# Designing an antibody for a charged and hydrophobic surface

This site asks a binder to cover hydrophobic side chains while accommodating nearby charges of both signs, which are costly to take out of water. It is a largely helical surface of the target, 2-amino-4-hydroxy-6-hydroxymethyldihydropteridine pyrophosphokinase from Hallella bergensis.

Target sequence: MNKYSVILCLGSNVDQADHIDYARRILSERFDNVRLTRNLWTEPVGPSPARYLNCLAAFDTKLSYSDLNSMLKGIEREMGRNAEDKAEHLVKIDIDILKYDHTPYHLQDWERSYVKQLMKEIRGNYNS

Starting antibody Fv: VH: QVQLQQPGAELVKPGASVKLSCKASGYTSKNNNFHWVKQRPGRGLEWIGRIVPGFGFIKYNEKFKSKATLTVDKPSSTAYMQLSSLTSEDSAVYYCARLSLKIEEPDDYWGQGTTLTVSS VL: QAVVTQESALTTSPGETVTLTCRSSTGAFNLGNLFNWVQEKPDHLFTGLIGGTSNRVPGVPARFSGSLIGDKAALTITGAQTEDEAIYFCALLGIEYSVFGGGTKLTVL

Here is the predicted structure of the unmutated complex.
């Protein structure tokens, strides 16, 4: 059956490198041919006790948007996302869908410089 | 065709250690997890843990964390489980399996199991 | 710790459709819908049937299908055959922890 291209954004502001690495491994175990960008440190938009570490992931899937989103929320919960951390503005992991098939999501994030930079790594060969 | 080869039986004394092997042939990179599972009559299946070759990524069932040690020899594609301080409670059939965590196109293979007997 | 619960036994007849169910104490979506089904035949012969909740392992007959029904994972055998008499285990496979159900003994009379 047809597969749909997707682009995800991973983010963490606590034990950032460890949490991002772990989430990258989970995605690679769940999906085939996951393309991963380098990690970039970013300044938070909202309240946060620390900077974020972000990367993008791209792959193809037969899952619907709804099923994919439910799975990603499950991964966040498995990694220990809880109410106590939320109250302290701690994010062990966020995994957001930036694009599903031809439809972009989280449009404000597409305007951020780190997304523009990392998107070049997803799109393959880059001139200049 | 992936095959997982395990010795059929091991007989050991209480207090000893044993190292059970699981050699994969026909291995592919799509599913490189080795899982270990314990089966006793009337007790169903108990997941012991999993290991990913070459990554050092190992997860244990907390119940077995002090009993089992998982390793892998990457060149021979052989996974090992060492069981320490053996007691009669450790007598069981132990399976290795490659159980897919993939959502799509799952790839599951089971060894035939090693029957471990701990007897004085 | 999650507990995975299955029917202890079910009986069916050749040609009938039978559905085995599997419930996790933490809900069907706790680990991203990763329920697996495994068949055990005599002499500890284990064969993977379904992974990722609904995807048949290559080589598994089309009469076996996996699905979600409400908050349960389900294994459906459409047109059961006498060789399908076996014990069927449901497994919740997670990144941190995995757990098997107690198994369902299926009798095909």
């Amino acid at each position: 059956m047809n597969k749909y291209s997707v682009i995800l954004c991973l983010g963490s502001n606590v034990d950032q490198a460890d949490h991002i690495d772990y989430a990258r491994r989970i995605l690679s175990e769940r999906f085939d041919n996951v393309r991963l960008t380098r990690n970039l440190w970013t300044e938070p938009v909202g309240p946060s006790p620390a900077r974020y570490l972000n990367c993008l992931a791209a792959f193809d899937t037969k899952l619907s948007y709804s099923d994919l989103n439910s799975m990603l929320k499950g991964i966040e919960r498995e990694m220990g996302r809880n109410a106590e951390d939320k109250a302290e503005h701690l994010v062990k992991i966020d995994i957001d869908i930036l694009k599903y098939d031809h439809t972009p999501y989280h449009l404000q994030d597409w305007e951020r410089s780190y997304v523009k930079q990392l998107m070049k790594e997803i799109r393959g060969n880059y001139n200049s | 065709q992936v095959q997982l080869q395990q010795p059929g039986a091991e007989l050991v004394k209480p207090g000893a250690s044993v190292k059970l092997s699981c050699k994969a042939s026909g291995y592919t990179s799509k599913n490189n997890n080795f899982h270990w599972v314990k089966q006793r009559p009337g007790r169903g299946l108990e997941w012991i843990g999993r290991i990913v070759p070459g990554f050092g990524f190992i997860k244990y069932n907390e119940k077995f964390k002090s009993k089992a040690t998982l390793t892998v020899d990457k060149p021979s594609s052989t996974a090992y489980m060492q069981l320490s301080s053996l007691t009669s409670e450790d007598s069981a059939v132990y399976y290795c399996a490659r159980l897919s965590l993939k959502i799509e196109e799952p790839d599951d293979y089971w060894g035939q199991g090693t029957t471990l007997t701990v007897s004085s | 710790q999650a507990v995975v619960t299955q029917e202890s036994a079910l009986t069916t007849s050749p040609g009938e459709t039978v559905t085995l169910t599997c419930r996790s104490s933490t809900g069907a979506f706790n680990l991203g819908n990763l329920f697996n089904w495994v068949q055990e035949k005599p002499d500890h012969l284990f064969t993977g049937l379904i992974g990722g909740t609904s995807n048949r392992v290559p080589g598994v007959p089309a009469r076996f299908s996996g699905s979600l029904i409400g908050d349960k994972a389900a294994l459906t055998i459409t047109g059961a055959q006498t060789e399908d008499e076996a014990i069927y285990f449901c497994a919740l496979l997670g990144i941190e922890y995995s757990v098997f159900g107690g198994g369902t003994k299926l009798t095909v009379l």

Numbering runs sequentially along each chain. Every structure and outcome here reflects a computed picture of the interface, not a laboratory measurement. Each mutant is made from the best design so far, called the parent sequence.

## Mutant 1: light-chain N30->T

Q: Light-chain N30, in CDR-L1, has no stable contact with the target. Is N30->T likely to harm binding?

A: No, it is predicted to be neutral. Threonine only grazes target R77, probably too lightly to matter. The parent sequence stays.

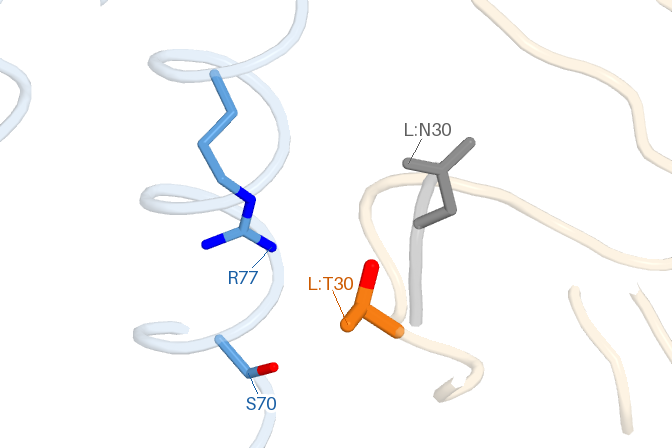
Light-chain N30->T near target S70 and R77, with the old binder overlaid on the new pose, the old side chain gray, the new one orange and target residues blue. Here and below, any dashes link polar atoms that lie close in one sampled model; a bond that most other predictions lack is treated as absent in the text.

## Mutant 2: light-chain F29->S

Q: Light-chain F29, also in CDR-L1, makes no lasting target contact. Could you tell whether F29->S improves affinity?

A: No, predicted affinity is steady, and the substitution is dropped. Serine does not engage the target either. Heavy-chain K102 loses a hydrogen bond to the target F31 backbone, apparently at little cost.

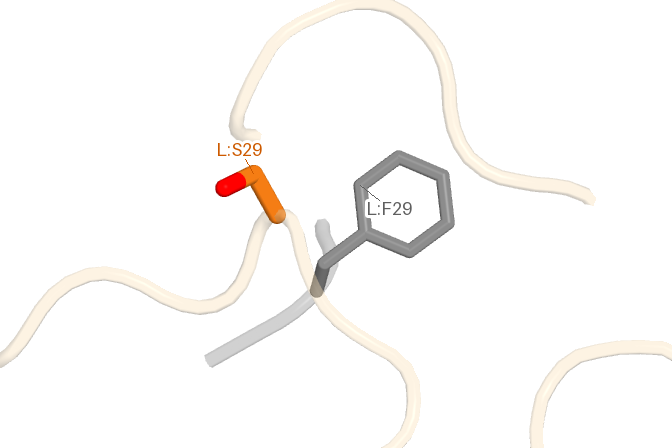
Light-chain F29->S, with no target residue near enough to draw.

## Mutant 3: heavy-chain K30->G, I103->W and E104->F

Q: Heavy-chain K30 (CDR-H1) has no regular target partner. In CDR-H3, I103 forms a backbone-to-backbone hydrogen bond with target R30 and rests against R30, L63 and M71. Heavy-chain E104 forms a salt bridge with target K3 and hydrogen bonds with T61 and the K62 backbone. Say whether K30->G, I103->W and E104->F together raise binding.

A: They don't; they lower predicted binding and are discarded. No reliable pose emerges. The rings may crowd the interface, and phenylalanine cannot replace glutamate's polar contacts, but no single substitution can be blamed.

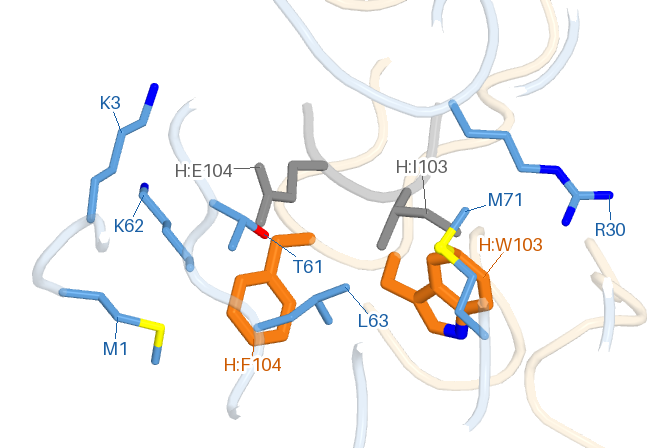
Heavy-chain E104->F and I103->W near target K3, R30, T61, K62, L63 and M71.

## Mutant 4: heavy-chain F55->Y and L101->M, light-chain G94->P

Q: Heavy-chain F55 (CDR-H2) brushes target R25, heavy-chain L101 (CDR-H3) lies against target E29, and light-chain G94 (CDR-L3) grazes target E78. Do F55->Y, L101->M and G94->P weaken the interaction?

A: No, the modelled interaction is essentially unaffected. Tyrosine settles against target R25, methionine only skims E29 and R30, and proline still grazes E78. Small gains and losses may cancel. None is kept.

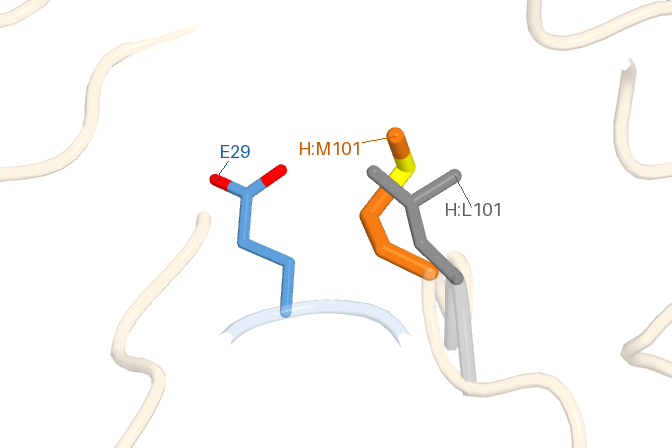
Heavy-chain L101->M beside target E29.

## Mutant 5: heavy-chain K102->P and I103->F, light-chain I95->V

Q: Heavy-chain K102 (CDR-H3) forms a salt bridge with target D32 and hydrogen bonds to the S28 and F31 backbones. Heavy-chain I103 engages target R30, L63 and M71, while light-chain I95 (CDR-L3) touches target Y22, I26, R30 and E78. Imagine the parent sequence with only K102->P, I103->F and I95->V. How would its affinity compare?

A: Predicted affinity is far lower, so the parent sequence stands. The pose is too uncertain to read. Proline removes a charge and restricts the backbone, plausibly disrupting CDR-H3, though the other substitutions may contribute.

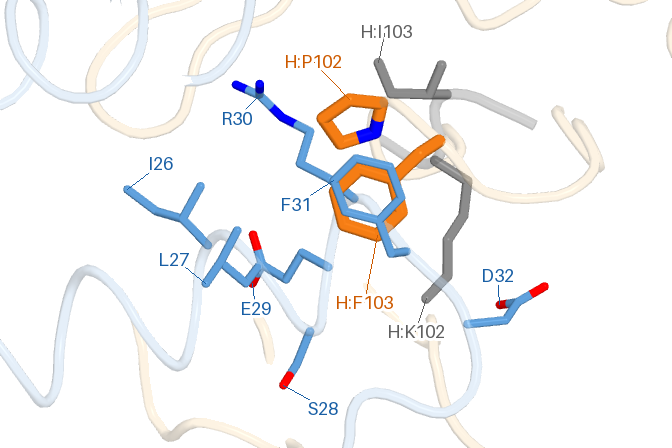
Heavy-chain I103->F and K102->P, overlaid on the earlier design's pose, beside target I26 through D32.

## Mutant 6: heavy-chain F55->I, light-chain N30->H and G94->F

Q: Heavy-chain F55 brushes target R25, light-chain N30 lacks a stable contact, and light-chain G94 grazes target E78. Is the mutant with F55->I, N30->H and G94->F an improvement?

A: No, predicted binding is on par, and the mutant is set aside. Isoleucine leans on target R25, histidine hydrogen-bonds to R77, and phenylalanine skims E78. Heavy-chain K102 gains packing with target F31, while heavy-chain I103 loses target L63, perhaps offsetting the gains.

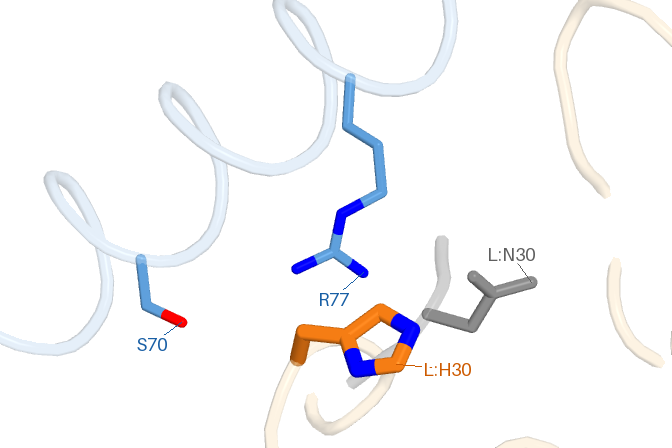
Light-chain N30->H near target S70 and R77, with the old binder overlaid on the new pose.

## Mutant 7: heavy-chain N33->T and V52->N, light-chain I95->V

Q: Heavy-chain N33 (CDR-H1) and V52 (CDR-H2) just reach target E29. Light-chain I95 sits against target Y22, I26, R30 and E78. Are N33->T, V52->N and I95->V likely to harm binding?

A: No, they are predicted to be beneficial, and all three enter the parent sequence. Both new heavy-chain residues still just reach target E29. Valine keeps target I26 and E78 and adds a backbone hydrogen bond to E78. Heavy-chain F55 gains a backbone hydrogen bond to target R25 and contact with S28, while heavy-chain F57 reaches target I26. Closer seating of CDR-H2 may explain the gain, which belongs to the substitutions as a group.

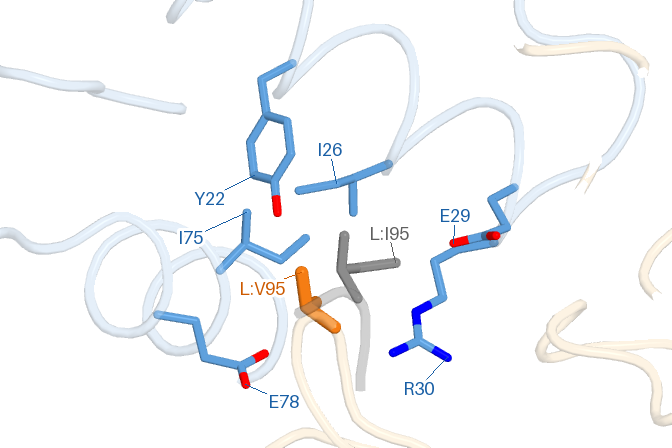
Light-chain I95->V near target Y22, I26, R30 and E78.

## Mutant 8: light-chain N30->T

Q: Light-chain N30 now brushes target S70 and M71. Could you tell whether N30->T improves affinity in this setting?

A: No, computed affinity holds steady, and asparagine stays. Threonine brushes only target S70, and light-chain L31 loses contact with target M71. These peripheral contacts seem to count for little.

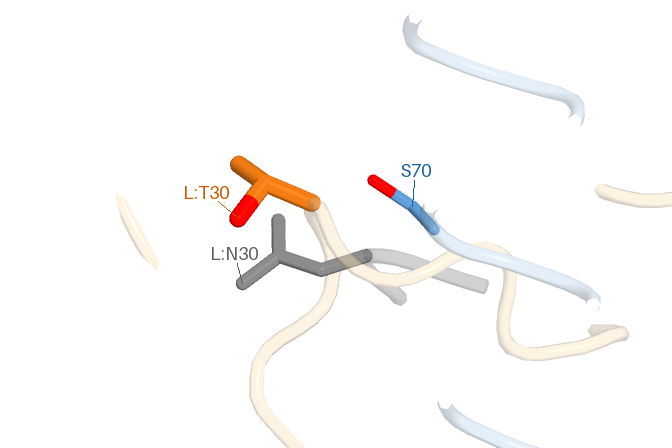
Light-chain N30->T beside target S70.

## Mutant 9: light-chain L31->W

Q: Light-chain L31 (CDR-L1) rests on target M71. Say whether L31->W raises binding.

A: It doesn't; predicted binding is flat, and leucine stays. Tryptophan retains target M71 and adds packing and a hydrogen bond with D67. The cost of stripping water from that aspartate may cancel the benefit.

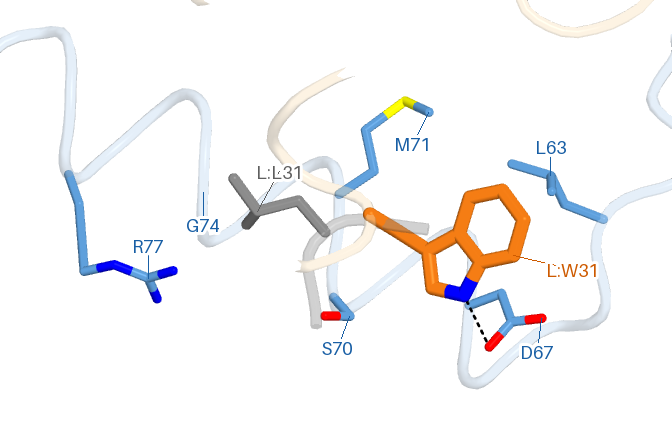
Light-chain L31->W near target L63, D67, S70 and M71.

## Mutant 10: heavy-chain G56->R and E105->R, light-chain L34->R

Q: The backbone of heavy-chain G56 (CDR-H2) hydrogen-bonds to target R25. Heavy-chain E105 (CDR-H3) sits near the similarly charged target D32, and light-chain L34 (CDR-L1) lies against target R30. Do G56->R, E105->R and L34->R weaken the interaction?

A: No, the predicted interaction is essentially unchanged, and none is adopted. The backbone bond persists, heavy-chain R105 forms a salt bridge with target D32, and heavy-chain L101 and I103 gain packing against target R30. Light-chain R34 pairs with target E78 but approaches the positive R30, so repulsion may offset the gains.

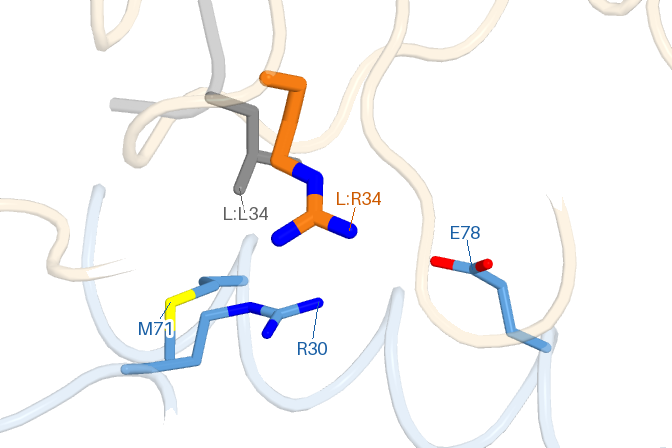
Light-chain L34->R near target R30, M71 and E78.

## Mutant 11: heavy-chain L101->M

Q: Heavy-chain L101 lies against target E29. Imagine a binder that differs from the parent sequence only by L101->M. How would its affinity compare?

A: Predicted affinity is higher, and M101 is carried forward. It keeps the contact with target E29 and adds a backbone hydrogen bond to R30. An unbranched side chain may let the loop settle better. Mutant 4 includes this substitution without a net gain, so the surrounding sequence probably matters.

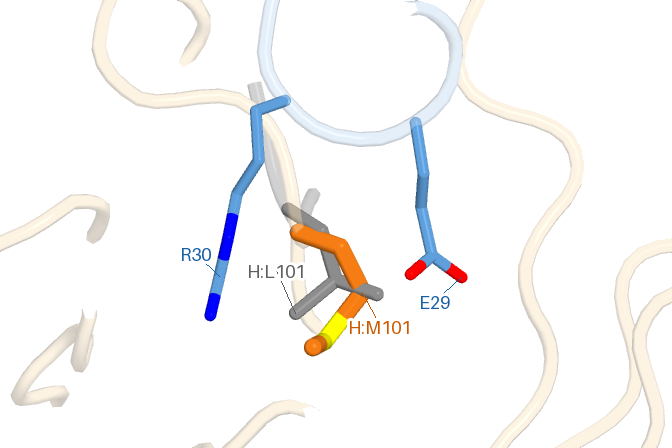
Heavy-chain L101->M beside target E29 and R30.

## Mutant 12: heavy-chain T33->S and R50->K, light-chain L34->F

Q: Heavy-chain T33 grazes target E29, with which heavy-chain R50 (CDR-H2) forms a salt bridge. Light-chain L34 rests on target R30. Is the mutant with T33->S, R50->K and L34->F an improvement?

A: No, it is a large step backward in predicted binding and is discarded. Serine hydrogen-bonds to target E29 and phenylalanine keeps R30, but lysine makes no lasting contact. Heavy-chain F57 loses target Y22, and heavy-chain M101 and K102 lose hydrogen bonds to target R30 and S28, respectively. The missing salt bridge is a plausible cause, although R50->K is not tested alone.

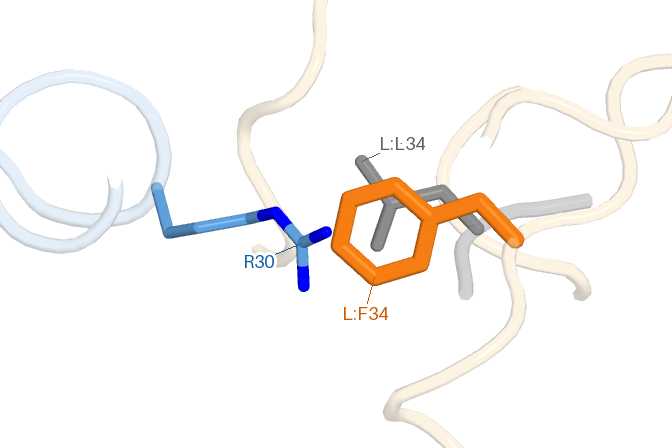
Light-chain L34->F beside target R30.

## Mutant 13: heavy-chain G54->R

Q: Heavy-chain G54 (CDR-H2) has no stable target contact. Is G54->R likely to harm binding?

A: No, it is predicted to be strongly beneficial, and it joins the parent sequence. Arginine has no stable target partner either, so the contacts do not explain the gain.

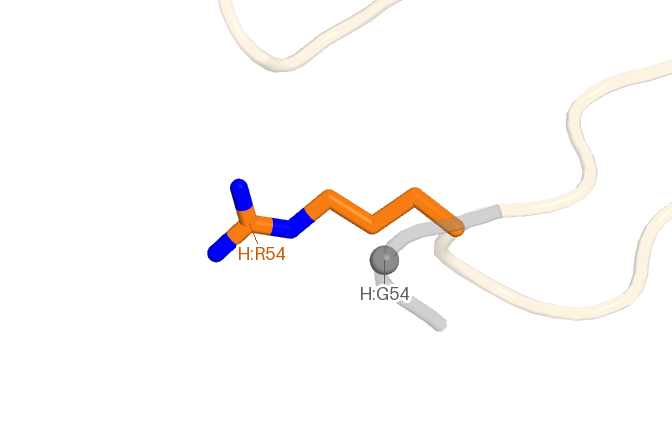
Heavy-chain G54->R, with no target residue near enough to draw.

## Mutant 14: heavy-chain M101->K

Q: Heavy-chain M101 rests against target E29. Does M101->K weaken the interaction?

A: Yes, it greatly weakens the predicted interaction, and methionine stays. No dependable pose emerges. Although target E29 is acidic, both leucine and methionine fit beside it, suggesting a packing position where a buried charge is costly.

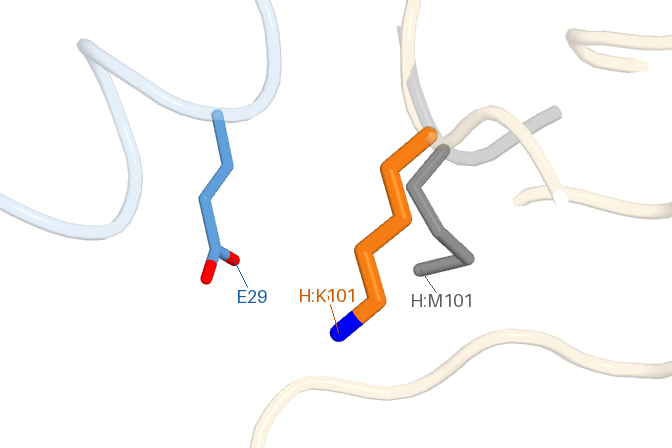
Heavy-chain M101->K beside target E29.

## What this target wants from a binder

The best design is mutant 13, carrying heavy-chain N33->T, V52->N, G54->R and L101->M with light-chain I95->V. It is predicted to bind far better than the start, through a confidently modelled interface.

Final sequence: VH: QVQLQQPGAELVKPGASVKLSCKASGYTSKNNTFHWVKQRPGRGLEWIGRINPRFGFIKYNEKFKSKATLTVDKPSSTAYMQLSSLTSEDSAVYYCARLSMKIEEPDDYWGQGTTLTVSS VL: QAVVTQESALTTSPGETVTLTCRSSTGAFNLGNLFNWVQEKPDHLFTGLIGGTSNRVPGVPARFSGSLIGDKAALTITGAQTEDEAIYFCALLGVEYSVFGGGTKLTVL

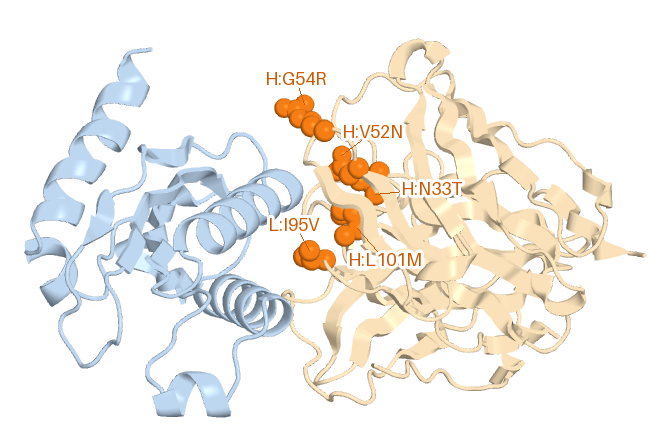
The whole final complex, with the target pale blue, the binder pale orange and side chains that differ from the start as orange spheres.

The predictions favor surrounding target E29 with a salt bridge from heavy-chain R50, a hydrogen bond from heavy-chain N52 and uncharged packing from heavy-chain M101. In CDR-H3, they favor positive K102 for target D32 and the nearby backbone, aliphatic I103 for target F31, L63 and M71, and polar E104 for the target K62 backbone.

Aromatic heavy-chain F55 and F57 cover the target helix from Y22 to E29. Light-chain L34 rests on target R30, compact light-chain V95 meets target I26 and E78, and light-chain E96 hydrogen-bonds to target Y22. Heavy-chain R54 is strongly favored for reasons that remain unclear.

Extra contacts from light-chain positions 30 and 31 bring no evident gain. The predictions argue against lysine at heavy-chain position 101 and, less certainly because they come in combinations, against heavy-chain K50, P102 and aromatic residues at 103 or 104.